# Mutating an antibody Fv against phosphocarrier protein NPr

NPr is a small phosphocarrier protein of the bacterial nitrogen-related phosphotransferase system.

Target sequence: MTPEALDSPDETGPRRSATIANRRGLHARAAAKFVKLAATFDAQVIVGHRGTEVSGLSIMGLMMLAAAPGCCIDLRASGNQAEAVLDALCDLIDRKFDED

Starting Fv: VH: QVQLVQSGAEVKKPGSSVKVSCKASGGNVDFDFLSWVRQAPGQGLEYLGEVLFVDGKPNYNKKFKGRVTITADKSTSTAYMELSSLRSEDTAVYYCARLTYSISSGQLDGFYWGQGTMVTVSS VL: DVVMTQSPLSLPVTLGQPASISCRSSQSLVGREKYALYNWFQQRPGQSPRRLIYKTSNRDSGVPDRFSGSGSGTDFTLKISRVEAEDVGVYYCMQETLYSATFGQGTKLEIK

Backbone model:
Amino acid sequence: MTPEALDSPDETGPRRSATIANRRGLHARAAAKFVKLAATFDAQVIVGHRGTEVSGLSIMGLMMLAAAPGCCIDLRASGNQAEAVLDALCDLIDRKFDED
Amino acid sequence: QVQLVQSGAEVKKPGSSVKVSCKASGGNVDFDFLSWVRQAPGQGLEYLGEVLFVDGKPNYNKKFKGRVTITADKSTSTAYMELSSLRSEDTAVYYCARLTYSISSGQLDGFYWGQGTMVTVSS
Amino acid sequence: DVVMTQSPLSLPVTLGQPASISCRSSQSLVGREKYALYNWFQQRPGQSPRRLIYKTSNRDSGVPDRFSGSGSGTDFTLKISRVEAEDVGVYYCMQETLYSATFGQGTKLEIK
Repeated sequence: MTPEALDSPDETGPRRSATIANRRGLHARAAAKFVKLAATFDAQVIVGHRGTEVSGLSIMGLMMLAAAPGCCIDLRASGNQAEAVLDALCDLIDRKFDED
Repeated sequence: QVQLVQSGAEVKKPGSSVKVSCKASGGNVDFDFLSWVRQAPGQGLEYLGEVLFVDGKPNYNKKFKGRVTITADKSTSTAYMELSSLRSEDTAVYYCARLTYSISSGQLDGFYWGQGTMVTVSS
Repeated sequence: DVVMTQSPLSLPVTLGQPASISCRSSQSLVGREKYALYNWFQQRPGQSPRRLIYKTSNRDSGVPDRFSGSGSGTDFTLKISRVEAEDVGVYYCMQETLYSATFGQGTKLEIK
């Protein structure tokens, strides 16, 4: 076996793609709910949109993605509850952030 | 530095209303959740509800829905809790509490309490 | 609706001895309230509550390492490895969801 079989320091955890469906998109209240929910988990979350990545624990970062209705965002996580946090966040997005 | 300063003690008659204020300092409050919790003398803590400052929309413990109104004024960084149709059982210390960014972690995991407001309901 | 049940409700402890407080959540979370975290608070006599533990096992800033939290599912525990005089007070567990919170009934810790 070669040293290249060792785990990469760039190892990535689970990933999801989600479609923003609420009328106001990833605006202030939606971002606040996203962050509050993500913060309940022992995990780090990264959110991507159009080549930009921000922390899923940064309300200002999420708002700066400017993800409008119909946009796809990419979610990836790491940590002890990486799968659980992505399940929760995708569920929140699918529920249109409990608005509309 | 996060601080929550509540309005002063109140004495009220049964059937009236009380409105307690909670002023938050230490940065932008827009994305903070502010909760109200009460404690009757010698009793435990009881959650009343919360509000998100940015849009002022509350969530209530359904035990109190209909009697409690929680609002926020982000321009003054102040939240309010109003309890109507007061009864002697509403005599309690009313606390506000704030979920906000912790300086140590840089994440939305800070949790701070106000000093409490005593509300006494007696005839 | 969720009920958080603490045991014991009264806990007399000799100085320097360990203490343990249990908390149990009454039901599985569903719908909008599907996900929760669990906190522990200390309220010393005459003071506002203070958070000790968040997310089951994380000590809040400034909390001594003699305090530890653990648990999974619906069962959670706060432990104090060696009780000190300053630990007198009432301890509350709390379940926090996206839209709500529920406290346990409290455990009064006393030095005997």

The site was largely helical, taking in residues from Ala28 to Thr40, a hydrophobic patch of Ile59, Met60 and Met63, and residues from Asp87 to Arg95. Loops contributed Phe41, Leu57, Ser58 and Asp98.

Binder residues carry H: (heavy chain) or L: (light chain), while target residues have no prefix. Numbering is sequential along each chain. All structures and binding outcomes were computed, not measured. Each round mutated the current lead, initially the starting Fv.

## Round 1: H:Leu52 to Gln

H:Leu52, in CDR-H2, lay against Arg29 and Ala32. The glutamine variant showed a large loss in predicted affinity and was dropped. No reliable pose emerged, but a polar amide probably suited this nonpolar contact poorly.

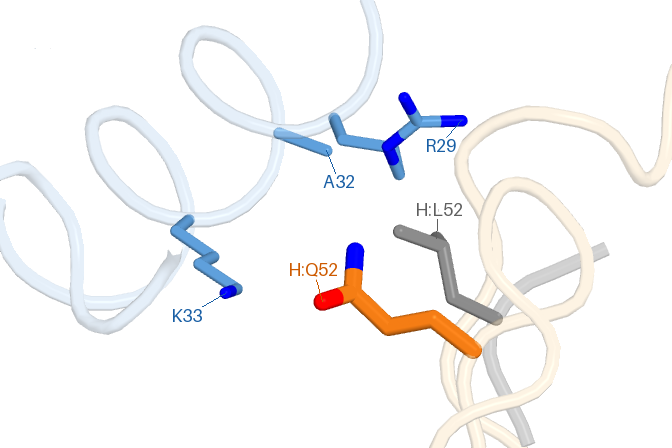
H:Leu52 (gray) to Gln (orange), with target residues Arg29, Ala32 and Lys33 in blue. Throughout, dashed lines are the polar contacts of just the one model drawn; the discussion ignores those that don't recur across predictions.

## Round 2: L:Lys55 to Ala and L:Tyr99 to Trp

L:Lys55, in CDR-L2, hydrogen-bonded to the backbone of Ala39 and Phe41. L:Tyr99, in CDR-L3, touched Lys33 and hydrogen-bonded to Asp98. With both replaced, predicted affinity worsened, and the current lead stood. The complex could not be modelled with confidence. Lost backbone bonding or the bulkier ring could have been responsible.

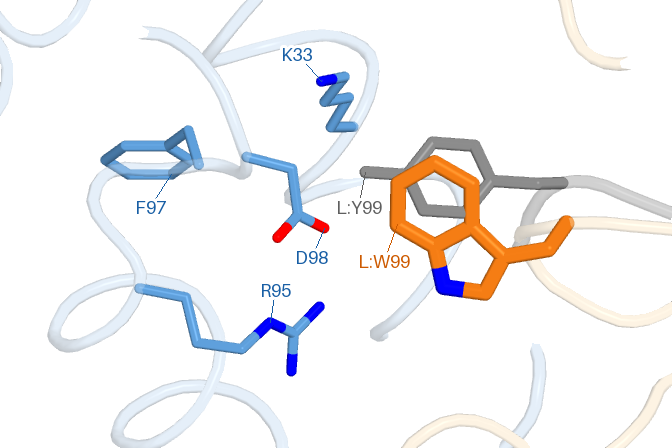
L:Tyr99 to Trp, with Lys33, Arg95, Phe97 and Asp98.

## Round 3: H:Leu108 to Phe

H:Leu108, in CDR-H3, only grazed Val35 and Ala39. Following the mutation, the Fv was predicted to bind more strongly, and it became the current lead.

The ring settled against Val35 and Lys36, and H:Tyr101 gained contact with Ile59, although L:Lys55 lost its bond to the Phe41 backbone. The larger side chain probably covered helix surface that leucine had scarcely reached.

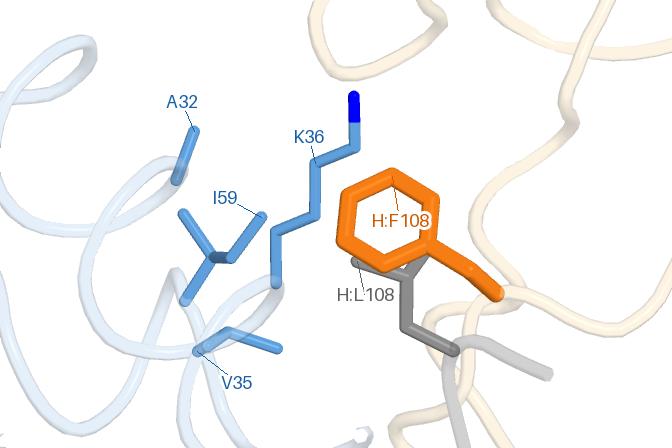
H:Leu108 to Phe, with Ala32, Val35, Lys36 and Ile59.

## Round 4: H:Phe31 to Leu

H:Phe31, in CDR-H1, rested on Ile59, Met60 and Met63. Leucine brought a loss in computed affinity and was not kept. It reached only Ile59, and L:Arg32 lost contact with Arg95 and Asp98. Leucine is also hydrophobic, but it seemed too small to span the patch.

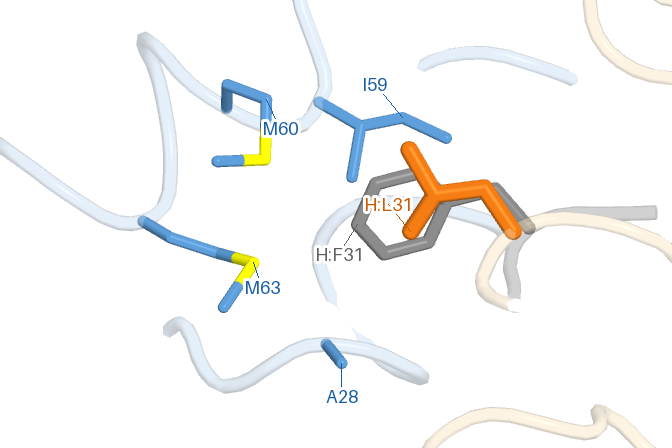
H:Phe31 to Leu, with Ala28, Ile59, Met60 and Met63.

## Round 5: L:Tyr99 to Ala

This mutation removed the ring that touched Lys33 and the hydroxyl that bonded to Asp98. Predicted affinity was about maintained, leaving the current lead in place.

Alanine made no lasting contact. L:Leu98 gained contact with Leu92, while H:Glu50 lost its salt bridge to Lys36 and L:Arg32 left Arg95. Either the tyrosine contributed little, or the new packing offset the losses.

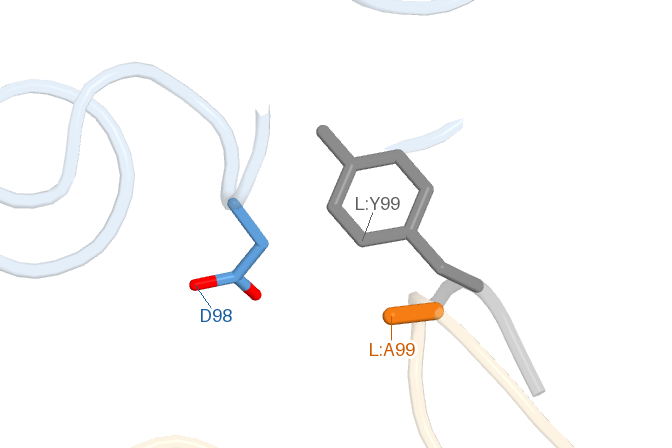
L:Tyr99 to Ala near Asp98, with the old binder superimposed on the new pose.

## Round 6: H:Ser104 to Arg

H:Ser104, in CDR-H3, had no consistent contact with NPr. With arginine there, the Fv was expected to bind about as strongly as before, and the mutation was set aside. Arginine found no steady partner either, which likely explained the result.

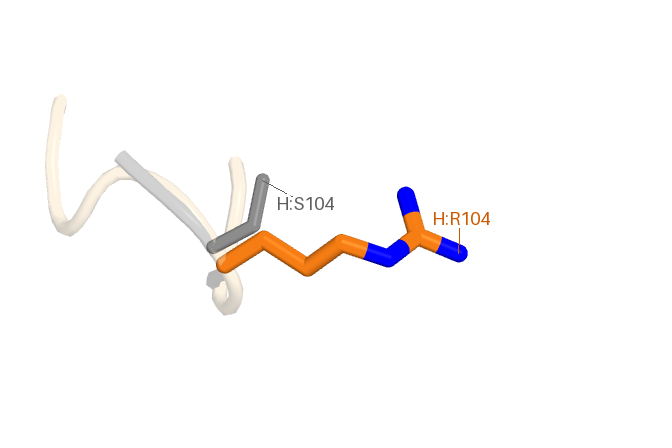
H:Ser104 to Arg, with no target residue near enough to be drawn.

## Round 7: H:Phe31 to Ile

Isoleucine replaced the ring lying across Ile59, Met60 and Met63. The variant showed a large loss in predicted affinity and was dropped.

Like leucine, isoleucine held only Ile59, and L:Arg32 again left Arg95. Both results suggested that reaching the methionines mattered. The contacts did not explain why isoleucine fared worse, though its branching near the backbone may have restricted its fit.

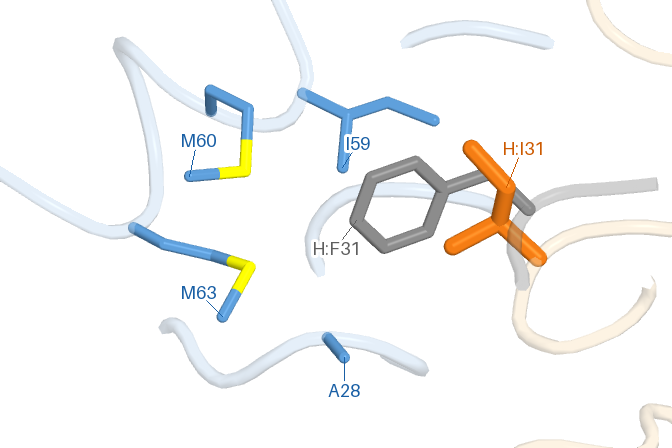
H:Phe31 to Ile, with Ala28, Ile59, Met60 and Met63.

## Round 8: H:Gly106 to Glu

H:Gly106, in CDR-H3, just brushed Leu57. With glutamate, predicted affinity improved, and this variant became the current lead. The new residue lay against Ser58 and hydrogen-bonded to it. A carboxylate is a good hydrogen-bond acceptor, and it probably engaged a polar spot that glycine could not reach.

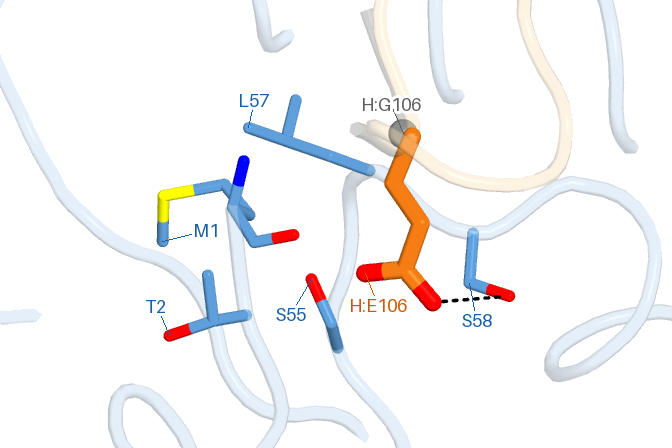
H:Gly106 to Glu, with target residues including Ser55, Leu57 and Ser58.

## Round 9: L:Arg32 to Lys

L:Arg32, in CDR-L1, touched Asp98 in the current lead. After the mutation, modelled binding was about as strong as before, so arginine stayed. Lysine kept the same contact and the positive charge, apparently making it an even exchange.

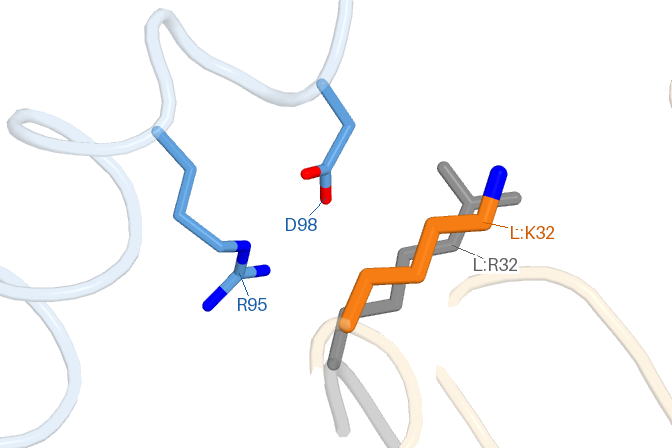
L:Arg32 to Lys, with Arg95 and Asp98.

## Round 10: L:Arg32 to Trp

The same arginine beside Asp98 was exchanged for a large aromatic residue. The variant showed essentially no change in predicted affinity and was not adopted.

Tryptophan spread over Leu37, Asp91, Leu92 and Arg95 and hydrogen-bonded to Asp98, while L:Tyr35 gained a hydrogen bond to Asp91. The cost of covering charged residues may have cancelled the extra packing.

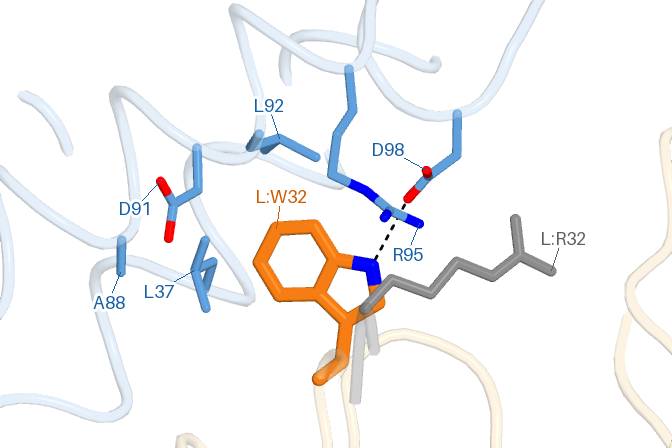
L:Arg32 to Trp, with Leu37, Asp91, Leu92, Arg95 and Asp98.

## Round 11: H:Ser105 to Arg and L:Leu37 to Thr

H:Ser105, in CDR-H3, had no stable target contact, and L:Leu37, in CDR-L1, leaned on Thr40. Computed affinity improved, and both mutations entered the current lead.

H:Arg105 likewise had no steady partner, and L:Thr37 still met Thr40. The contacts therefore did not explain the gain, and neither mutation could be credited alone.

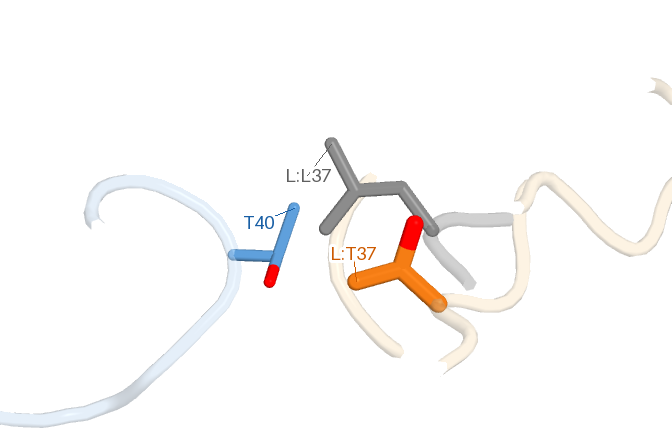
L:Leu37 to Thr, with Thr40.

## Round 12: H:Lys57 to Gln

H:Lys57, in CDR-H2, lay against Arg29, bringing like charges together. With glutamine, the Fv was predicted to bind about as strongly as before, and lysine was retained. The new residue kept the contact and added a backbone hydrogen bond to Arg29. Any repulsion had apparently cost little.

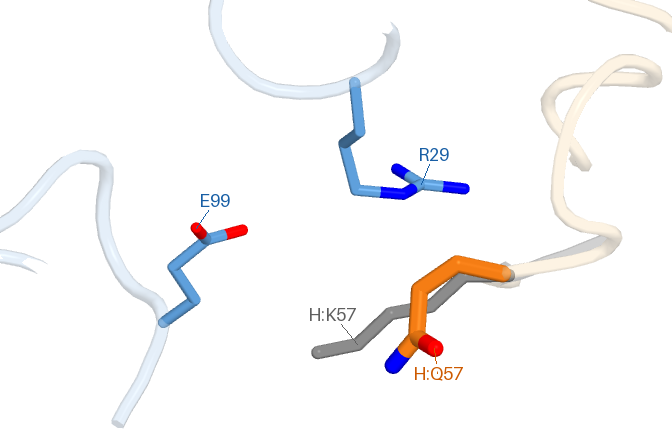
H:Lys57 to Gln, with Arg29 and Glu99.

## Round 13: H:Tyr101 to Phe

H:Tyr101, in CDR-H3, touched Ile59 and hydrogen-bonded to the backbone of Leu57 and Ile59. Removing its hydroxyl caused a large loss in predicted affinity, so tyrosine stayed.

Phenylalanine contacted Ile59 and Val35, but the hydrogen bonds were gone. The hydroxyl had probably anchored the loop by satisfying target backbone groups, which are costly to bury unpaired.

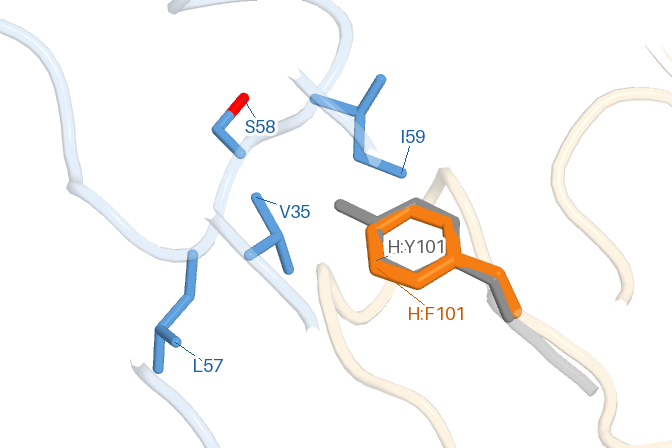
H:Tyr101 to Phe, with Val35, Leu57, Ser58 and Ile59.

## Round 14: H:Lys57 to Glu and L:Thr37 to Leu

One mutation reversed the charge beside Arg29, and the other restored leucine where threonine met Thr40. Predicted affinity worsened, and neither was kept.

H:Glu57 formed a salt bridge with Arg24 and a backbone hydrogen bond to Arg29. L:Leu37 still touched Thr40, but L:Lys55 no longer did. A preference for L:Thr37 would fit both this round and round 11, although that position was never changed alone.

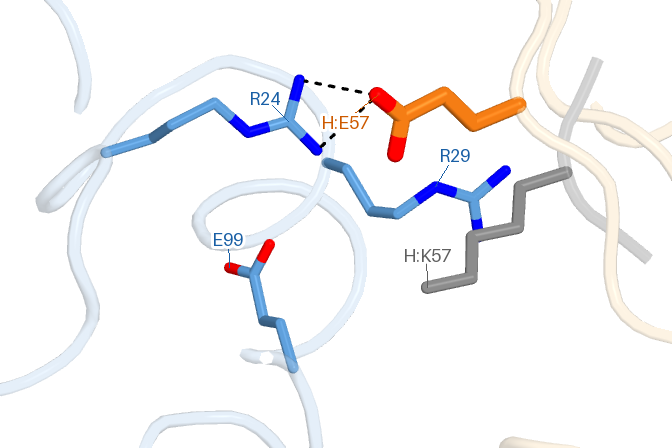
H:Lys57 to Glu, with Arg24, Arg29 and Glu99.

## Round 15: L:Arg32 to Trp

In the current lead, L:Arg32 now lay against Arg95 and formed a salt bridge with Asp98. Following the mutation, expected binding was about as strong as before, and arginine remained.

Tryptophan repeated its contacts from round 10, and L:Lys34 gained a salt bridge with Asp91. These gains may merely have replaced what arginine had supplied.

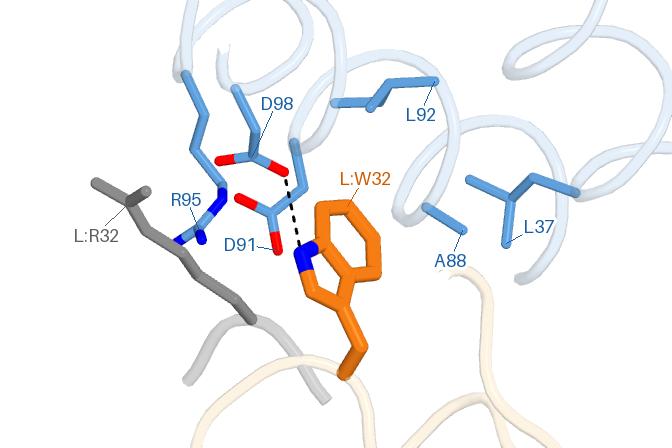
L:Arg32 to Trp, with Leu37, Ala88, Asp91, Leu92, Arg95 and Asp98.

## The best design and what NPr favors

The best design was the lead from round 11, carrying H:Ser105 to Arg, H:Gly106 to Glu, H:Leu108 to Phe and L:Leu37 to Thr. Its predicted binding was far better than that of the starting Fv, and its interface was modelled with confidence.

Final Fv: VH: QVQLVQSGAEVKKPGSSVKVSCKASGGNVDFDFLSWVRQAPGQGLEYLGEVLFVDGKPNYNKKFKGRVTITADKSTSTAYMELSSLRSEDTAVYYCARLTYSISREQFDGFYWGQGTMVTVSS VL: DVVMTQSPLSLPVTLGQPASISCRSSQSLVGREKYATYNWFQQRPGQSPRRLIYKTSNRDSGVPDRFSGSGSGTDFTLKISRVEAEDVGVYYCMQETLYSATFGQGTKLEIK

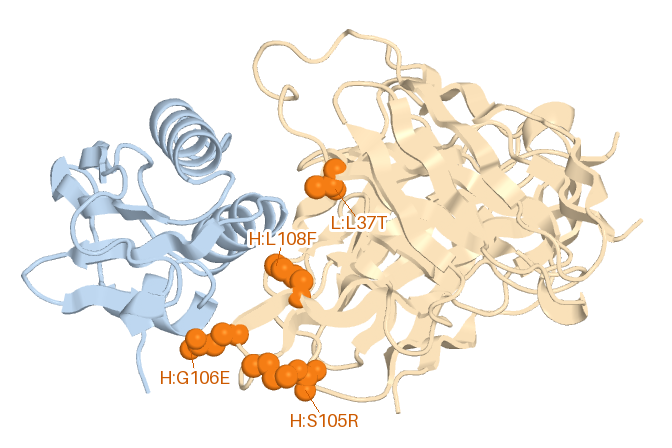
The final complex, with NPr in pale blue, the Fv in pale orange and side chains that differ from the start as orange spheres.

The predictions favored aromatic heavy-chain residues on NPr's nonpolar surfaces: H:Phe31 across Ile59, Met60 and Met63, and H:Phe108 against Val35 and the Lys36 side chain. They also favored nonpolar H:Leu52 against Arg29. The segment from Leu57 to Ile59 called for hydrogen bonds, from H:Tyr101 to its backbone and from H:Glu106 to Ser58. H:Arg105 and L:Thr37 were supported only as a pair.

The predictions argued against smaller aliphatic replacements for H:Phe31, a polar amide in place of H:Leu52, and removal of the H:Tyr101 hydroxyl. The paired mutations of rounds 2 and 14 were also disfavored. L:Arg32, L:Tyr99, H:Lys57 and H:Ser104 tolerated the single mutations tried, but even those that added contacts brought no clear gain in predicted affinity.